User: A histidine sits in a glycine-rich loop of my target, a bacterial RecJ-like phosphoesterase. How does this 92-residue minibinder meet it?

Target: MRGITVTGIPEAITKCISDNQRFVLLTHIHPDGDALGSMFGLADVLESLGKEVFCFVEEPVSQLYAFLPGASRASCDLDALHDFARQVQDKTAVIALDSGDDNRLGKYKDELLAITSLMVIDHHKSHKEYGVCRWVEPSRSSTGEMVYELAMALGVEISYSCAFHLYVAICTDTGSFRFDSTHPRTFEIAAKLLEAGVNPAEISCKIYDNYSVVRLKLLQLVLATLTLYAADQIACIHVTPDMFVASGAAAQDIEGFIDYPRSLQTVKVAVFIKEVQPGNISVSLRAKGECDVAEIAKMFNGGGHRNAAGFRFADKNLAEVRTEVLSVLSQDLGVQLDKTVG

Starting binder: RSLYSLLSHNAPLEDIFAYLQDNMFLDDIDVKISYNEDDDTYTVTINGVEKVMDEEEFYDYLLAADEVMQYEGLSLDEALEKVFEYLLAQDN

In silico complex, binder last:
Amino acid sequence: MRGITVTGIPEAITKCISDNQRFVLLTHIHPDGDALGSMFGLADVLESLGKEVFCFVEEPVSQLYAFLPGASRASCDLDALHDFARQVQDKTAVIALDSGDDNRLGKYKDELLAITSLMVIDHHKSHKEYGVCRWVEPSRSSTGEMVYELAMALGVEISYSCAFHLYVAICTDTGSFRFDSTHPRTFEIAAKLLEAGVNPAEISCKIYDNYSVVRLKLLQLVLATLTLYAADQIACIHVTPDMFVASGAAAQDIEGFIDYPRSLQTVKVAVFIKEVQPGNISVSLRAKGECDVAEIAKMFNGGGHRNAAGFRFADKNLAEVRTEVLSVLSQDLGVQLDKTVG
Amino acid sequence: RSLYSLLSHNAPLEDIFAYLQDNMFLDDIDVKISYNEDDDTYTVTINGVEKVMDEEEFYDYLLAADEVMQYEGLSLDEALEKVFEYLLAQDN
Repeated sequence: MRGITVTGIPEAITKCISDNQRFVLLTHIHPDGDALGSMFGLADVLESLGKEVFCFVEEPVSQLYAFLPGASRASCDLDALHDFARQVQDKTAVIALDSGDDNRLGKYKDELLAITSLMVIDHHKSHKEYGVCRWVEPSRSSTGEMVYELAMALGVEISYSCAFHLYVAICTDTGSFRFDSTHPRTFEIAAKLLEAGVNPAEISCKIYDNYSVVRLKLLQLVLATLTLYAADQIACIHVTPDMFVASGAAAQDIEGFIDYPRSLQTVKVAVFIKEVQPGNISVSLRAKGECDVAEIAKMFNGGGHRNAAGFRFADKNLAEVRTEVLSVLSQDLGVQLDKTVG
Repeated sequence: RSLYSLLSHNAPLEDIFAYLQDNMFLDDIDVKISYNEDDDTYTVTINGVEKVMDEEEFYDYLLAADEVMQYEGLSLDEALEKVFEYLLAQDN
């Protein structure tokens, strides 16, 4: 390879970049790591070409992504955006990244689309046609990969800042290289980003080691309730309103807690009994493919998928719910419900 | 992690359903969503009213609910109910 592999990039995209001086970059509302990483990564590429860039977001960048070098450059100021675009209107381009639908551009969609003809760079499989020029590659693991390919086609050397942004985009969109969207080229690009100075451990720390202390305190309280049954085949945890008060955590902080009991080697079914508000009890079930928990949930007027299902109770306390759910599970699994841990 | 992200990146159905279960907290909106392996359809039942959807309809339904959550500041339960009621009105 003599430095650049150019495939599938519409000539109109590279011509647009060549012909324009100012760029307004957009992404979908409530942007994630791919959206922000690809937007700020492209901003870095364009600025290395001597272009001026305005990164617009409808709301301030989430604290989860404040560590991005480009986070402070993102602006919610629509008036500033219009002032930026008006200076050289016939040489201003608008590029939307990582948005599969123009309805996802937010409440200012019509004003943003009125600035000039819109260009779109996206990788979503369900992409709905919008924009004047589109570069859509559903086979790519992230829009960040596409920005890398564009930089190569433009002859741009990847700066550290750009590499940081693109690595975050790729890493988050592949689930740290675990999803089926991960291809050999994904790793090849990541290697180049590391050559530019990216430290994977540092980024991994920023992405994954940022849970709140109060969430961790709640997890401690919930894990203390762990009880195993039926030769460690059934694991049960629960949360109560008092635990939320004691930890200072919010209802949303319980996401993913059921994965801890599910991770136990012997466990076929994990049960999470949730009393977030007094008298409001819901149950989540998780299975490892042997038990159809959707069928169990139907027995309690709930539903779901064979490996992840749930249901609610209105007229029972936590102990009654636990007893009833465990009785049904033991019957379905054909096991005796002897408590083994807890 | 958002519903839009899960849907747009083709997350496994297990992860989508885990998200749904982890983010519905209201008692007065009875939402049941089940996947039917035999014919790859999805049954959505809200307050006792049932609608069967194919994969495309279901993903569009969830994306619409996510949009309503974002623009109107509603919970997942409330958004699912609101979009569901809209879909039922269109069946007339």

Advisor: That is the target's His305. Binder Leu13, Phe17 and Tyr35 lie against it, while the binder's first strand forms backbone hydrogen bonds with neighbouring Gly304. All structures and binding outcomes here are computed, and none is measured.

User: Taking that as the working design, what does the binder mutation Gln21Lys do?

Advisor: Predicted binding is reduced. Gln21, in helix 2, rests on target Ala309 and hydrogen-bonds through its backbone to Lys274. The candidate has no reliable placement, so its contacts are unknown, but a positive charge may be unwelcome near the target's Lys274 and Arg286.

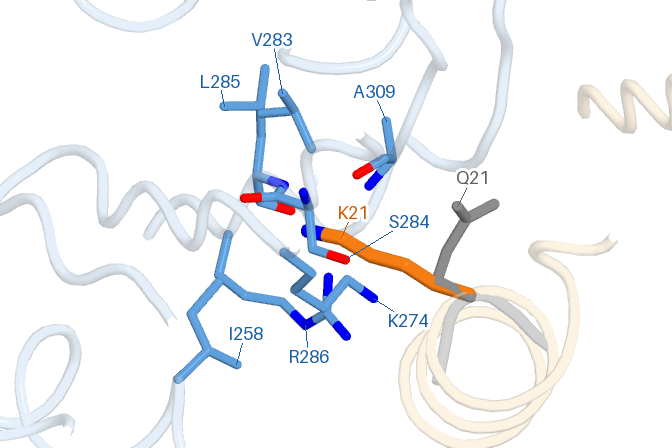
Gln21Lys overlaid on the earlier pose near target Lys274, Arg286 and Ala309, with the old side chain gray, the new one orange and target residues blue. The close-ups each come from a single predicted structure, whose polar contacts are dashed; the discussion ignores those that don't recur across predictions.

User: What about Leu13Pro, Gln21His and Asp60Lys together?

Advisor: This candidate underperforms in silico, and its position is uncertain. Proline could distort helix 2 where Leu13 meets target His305, histidine alters the residue facing Ala309, and lysine reverses the helix 3 charge that pairs with target Lys128. The blame cannot be divided among them.

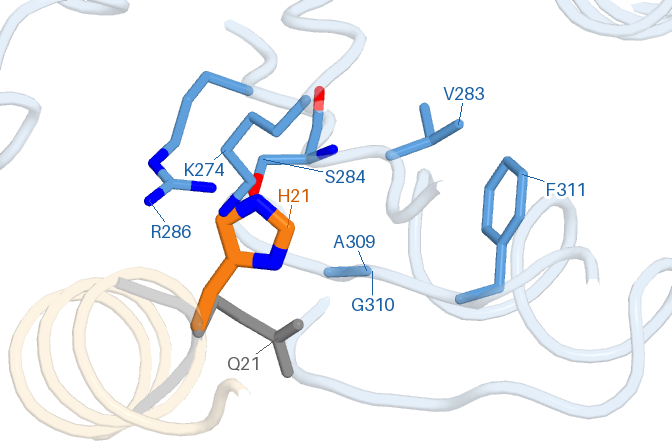
Gln21His overlaid on the earlier pose near target Lys274, Arg286 and Ala309.

User: And Tyr19Phe, in helix 2?

Advisor: Computed binding goes down, with no dependable pose. The mutation removes only a hydroxyl, and Tyr19 merely grazes target Glu255, so the contacts leave this unexplained.

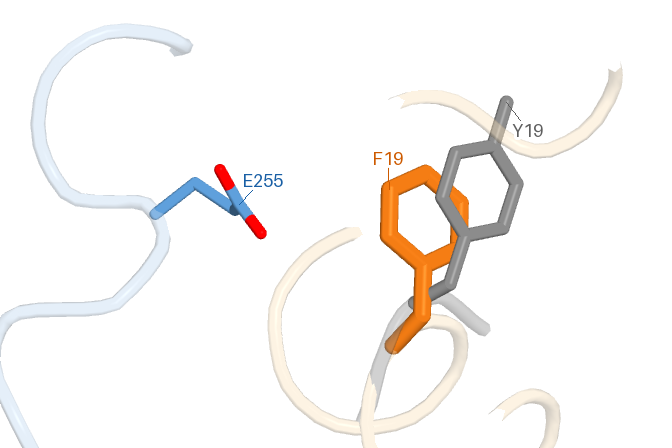
Tyr19Phe beside target Glu255.

User: How does Phe17Leu fare?

Advisor: The modelled interaction gets weaker. Phe17 reaches from helix 2 to lie on target Gly304 and His305. Glycine leaves its backbone exposed to a flat ring, and branched leucine may cover that surface less well, although the candidate cannot be placed with confidence.

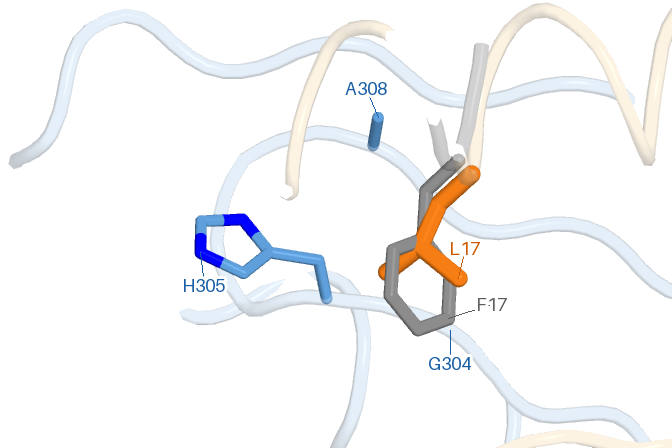
Phe17Leu overlaid on the earlier pose beside target Gly304, His305 and Ala308.

User: What happens with His9Lys?

Advisor: Predicted affinity is lower, and the pose is in doubt. His9, in helix 1, hydrogen-bonds to target His123 and Asp173. Lysine might seem suited to an aspartate, but it can only donate hydrogen bonds. The compact histidine ring, able to donate and accept, probably fits better.

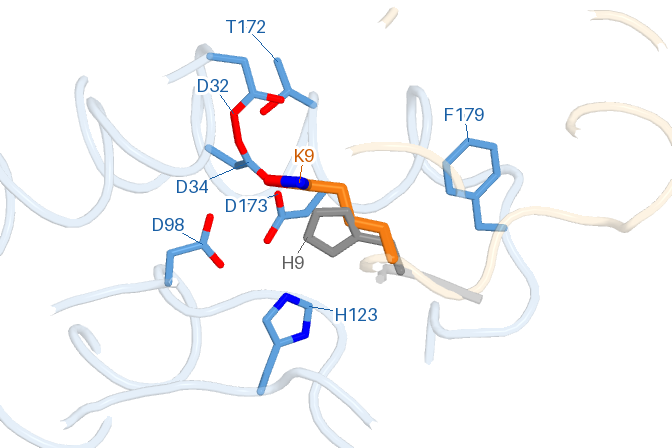
His9Lys among target Asp32, Asp34, His123 and Asp173.

User: Next is Asn10Glu, in the loop after helix 1.

Advisor: Predicted binding is reduced. Asn10 only brushes target Lys125, and although glutamate could in principle pair with lysine, no convincing pose emerges. The contacts offer no clear cause.

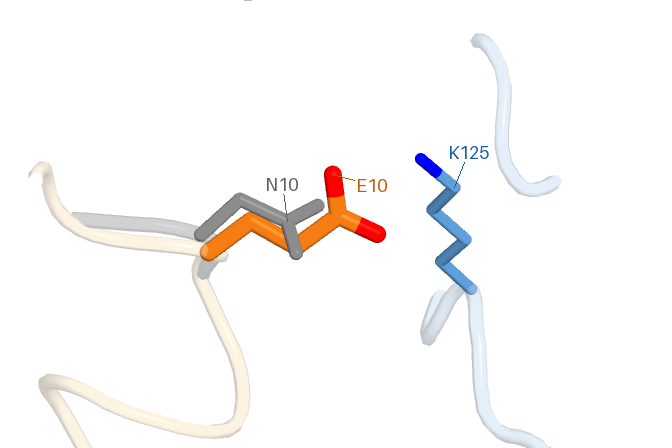
Asn10Glu overlaid on the earlier pose near target Lys125.

User: Where does Glu14Gln leave things?

Advisor: Computed binding goes down. Glu14, in helix 2, forms a salt bridge with target Arg262 and touches Asn307. Glutamine keeps the shape but drops the charge, which suggests the ion pair matters, though the new arrangement is unresolved.

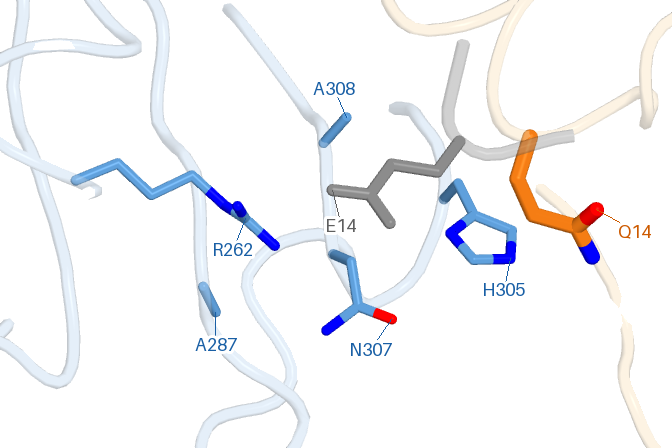
Glu14Gln overlaid on the earlier pose near target Arg262 and Asn307.

User: And Leu26Ile, in the loop after helix 2?

Advisor: It underperforms in silico and lacks a trustworthy pose. Leu26 hydrogen-bonds to target Arg312 through its backbone, which isoleucine could also do. Branching closer to the backbone might disturb the loop, but that is conjecture.

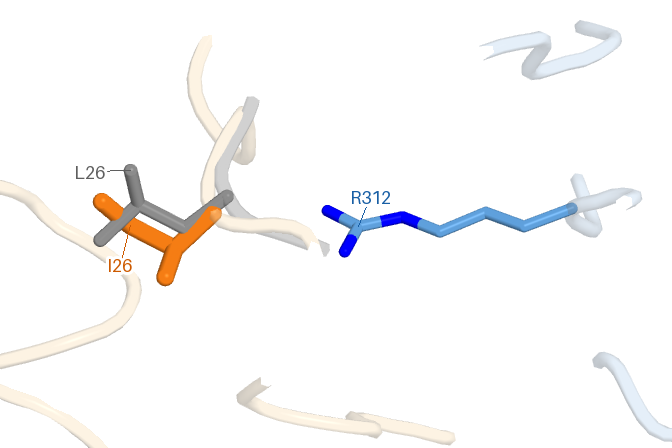
Leu26Ile overlaid on the earlier pose beside target Arg312.

User: Suppose Glu14Asp, Phe17Tyr and Asp66His come together.

Advisor: The modelled interaction gets weaker, with no settled placement. Aspartate shortens the reach toward target Arg262, tyrosine adds a hydroxyl near Gly304 and His305, and histidine removes the helix 3 acid that pairs with target Arg104. Any of these could contribute.

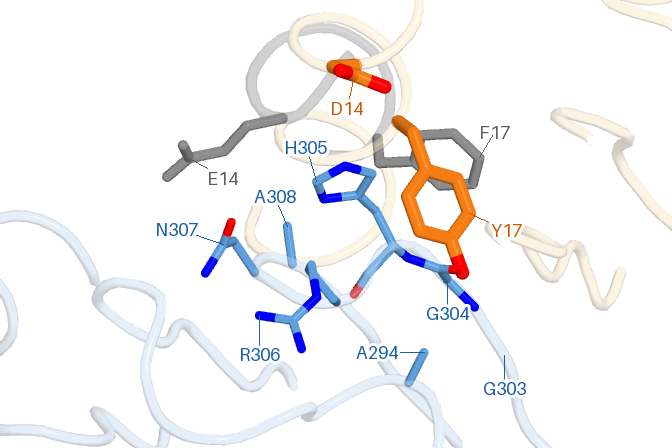
Glu14Asp and Phe17Tyr overlaid on the earlier pose near target Gly304, His305 and Asn307.

User: What about Phe17Tyr with Ser34Thr and Tyr35Val?

Advisor: Predicted affinity is lower, and the docking is unreliable. In strand 1, Ser34 only skims target Gly303 and Gly304, while Tyr35 pairs with the Gly304 backbone and leans on His305. Valine could keep the pairing but offers no ring. Phe17Tyr again has company, so its own effect is unknown.

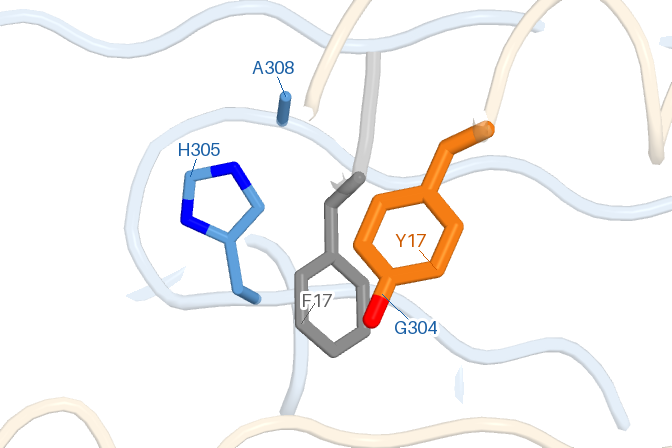
Phe17Tyr beside target Gly304, His305 and Ala308.

User: What does Ala18Gly do, in helix 2?

Advisor: Predicted binding is improved. Ala18 makes only glancing contact with target Arg286 and Ala308, whereas Gly18 hydrogen-bonds to Arg286 through its backbone. Glycine usually costs helix stability, but losing the methyl may let the arginine approach. Gly18 joins the working design.

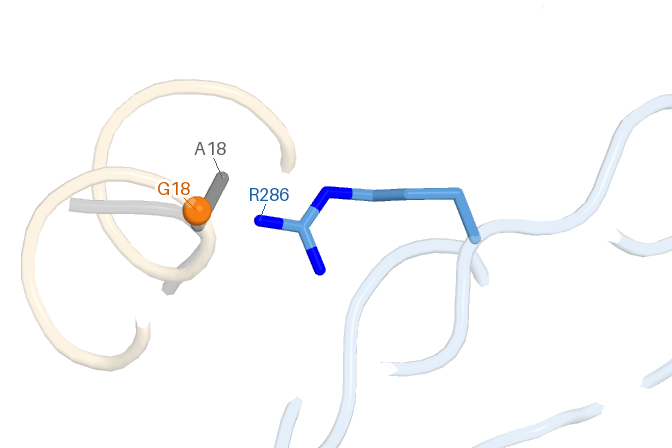
Ala18Gly beside target Arg286.

User: Now add Ser5His, Asn23His and Asp27Phe.

Advisor: Computed binding goes up by a large margin. Asp27, in the loop after helix 2, touches target Asn280, while Phe27 spreads across Asn280, Ile281, Ser282 and Arg312. His23, in helix 2, hydrogen-bonds to and rests on target Glu255, which asparagine hardly reaches. In helix 1, Ser5 grazes target Asp32, and His5 extends that light contact to Asp34, Thr172, Asp173 and Phe179.

Elsewhere, binder His9 gains packing and a hydrogen bond with target His123, while binder Tyr19 loses packing on Glu255 and Gln21 a hydrogen bond to Arg286. Broader coverage plausibly explains the gain, but no single mutation can take the credit. All three carry forward.

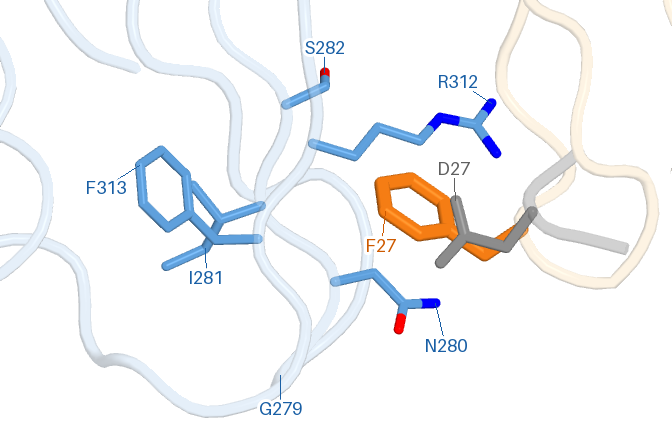
Asp27Phe beside target Asn280, Ile281, Ser282 and Arg312.

User: How does Gln21Phe compare with that working design?

Advisor: It outperforms it in silico and is kept. The backbone hydrogen bond to target Lys274 survives, and packing widens from Ala309 to include Gly304, Ala308 and Gly310. Binder Tyr71 also gains contact with target Asn103. These glycines and alanines seem to suit a flat, nonpolar ring, consistent with lysine and the histidine combination faring worse earlier.

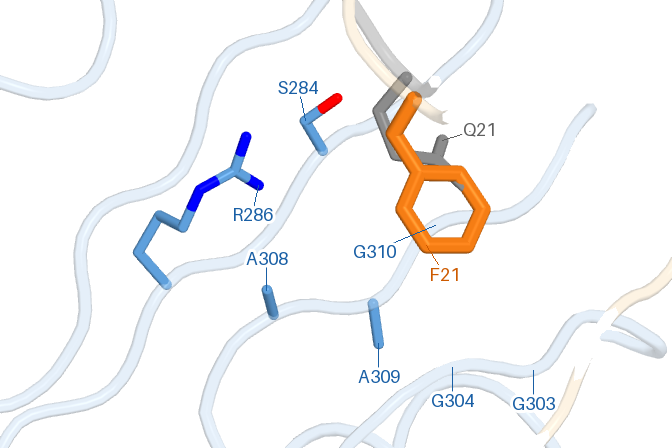
Gln21Phe near target Gly304, Ala308, Ala309 and Gly310.

User: And Phe27Val?

Advisor: The modelled interaction gets weaker, so Phe27 stays. Valine still touches target Asn280 and Arg312 but misses Ile281 and Ser282. Farther away, binder Tyr4 loses packing and Ser8 a hydrogen bond with target His124, though binder Glu67 escapes a like-charge encounter with Asp101. Being hydrophobic appears insufficient here without the ring's reach.

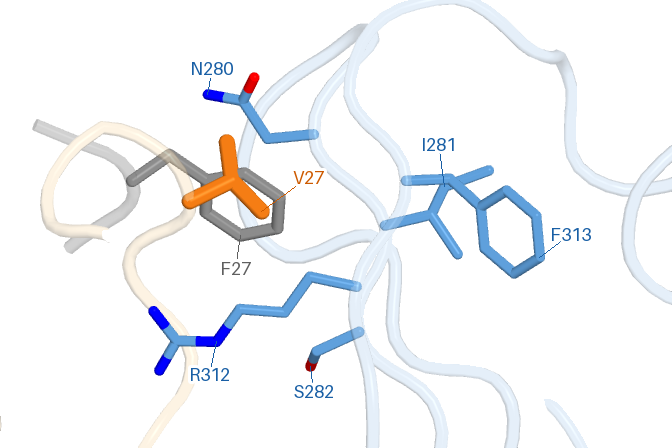
Phe27Val beside target Asn280, Ile281, Ser282 and Arg312.

User: What comes of Asp66Thr, in helix 3?

Advisor: Predicted affinity is lower, and Asp66 is retained. Its salt bridge with target Arg104 becomes a hydrogen bond from neutral threonine, probably a poorer partner for arginine. Binder Tyr4 and Asp22 also lose packing on target His124 and Glu255, respectively, and Tyr71 loses its hydrogen bond to the target's Gly106 backbone.

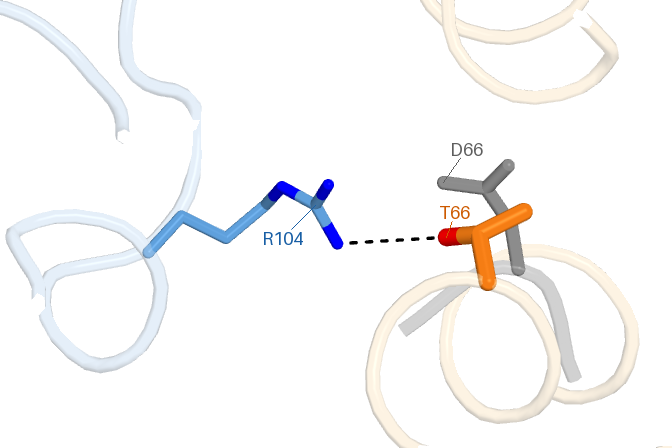
Asp66Thr beside target Arg104.

User: Which design is best overall?

Advisor: The one carrying Ser5His, Ala18Gly, Gln21Phe, Asn23His and Asp27Phe. Its predicted binding is greatly improved over the start, and its interface is confidently modelled.

Final binder: RSLYHLLSHNAPLEDIFGYLFDHMFLFDIDVKISYNEDDDTYTVTINGVEKVMDEEEFYDYLLAADEVMQYEGLSLDEALEKVFEYLLAQDN

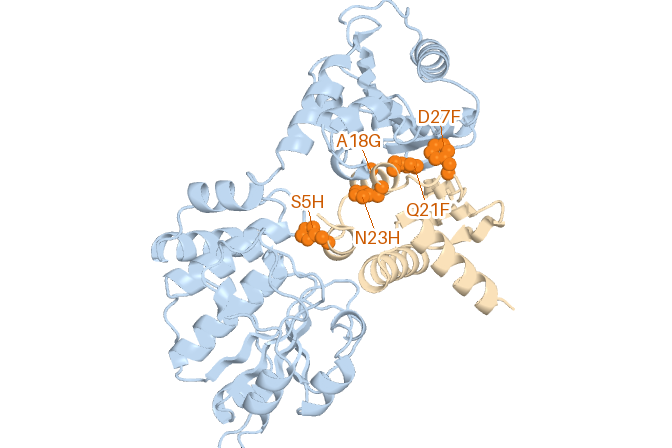
The final complex, with the target pale blue, the binder pale orange and side chains that differ from the start as orange spheres.

User: What does this target want from a binder?

Advisor: The predictions favor aromatic rings on its flat surfaces: binder Phe17 and Phe21 against the region from Gly304 to Gly310, and Phe27 across Asn280, Ile281, Ser282 and Arg312. They favor glycine at binder position 18, beside target Arg286, and histidine at position 9, by His123 and Asp173. His5 and His23 also make contacts, although their separate value is untested.

Acids suit the target's arginines, with the clearest support for binder Glu14 opposite Arg262 and Asp66 opposite Arg104. Backbone hydrogen bonds complete the modelled interface, from binder Ile33 and Tyr35 to target Gly304 and from Leu26 and Ile29 to Arg312.

The predictions argue against neutralizing those acids, putting lysine at positions 9 or 21, and trading the rings at 17 or 27 for smaller aliphatic side chains. Even conservative swaps such as Tyr19Phe and Leu26Ile deserve caution.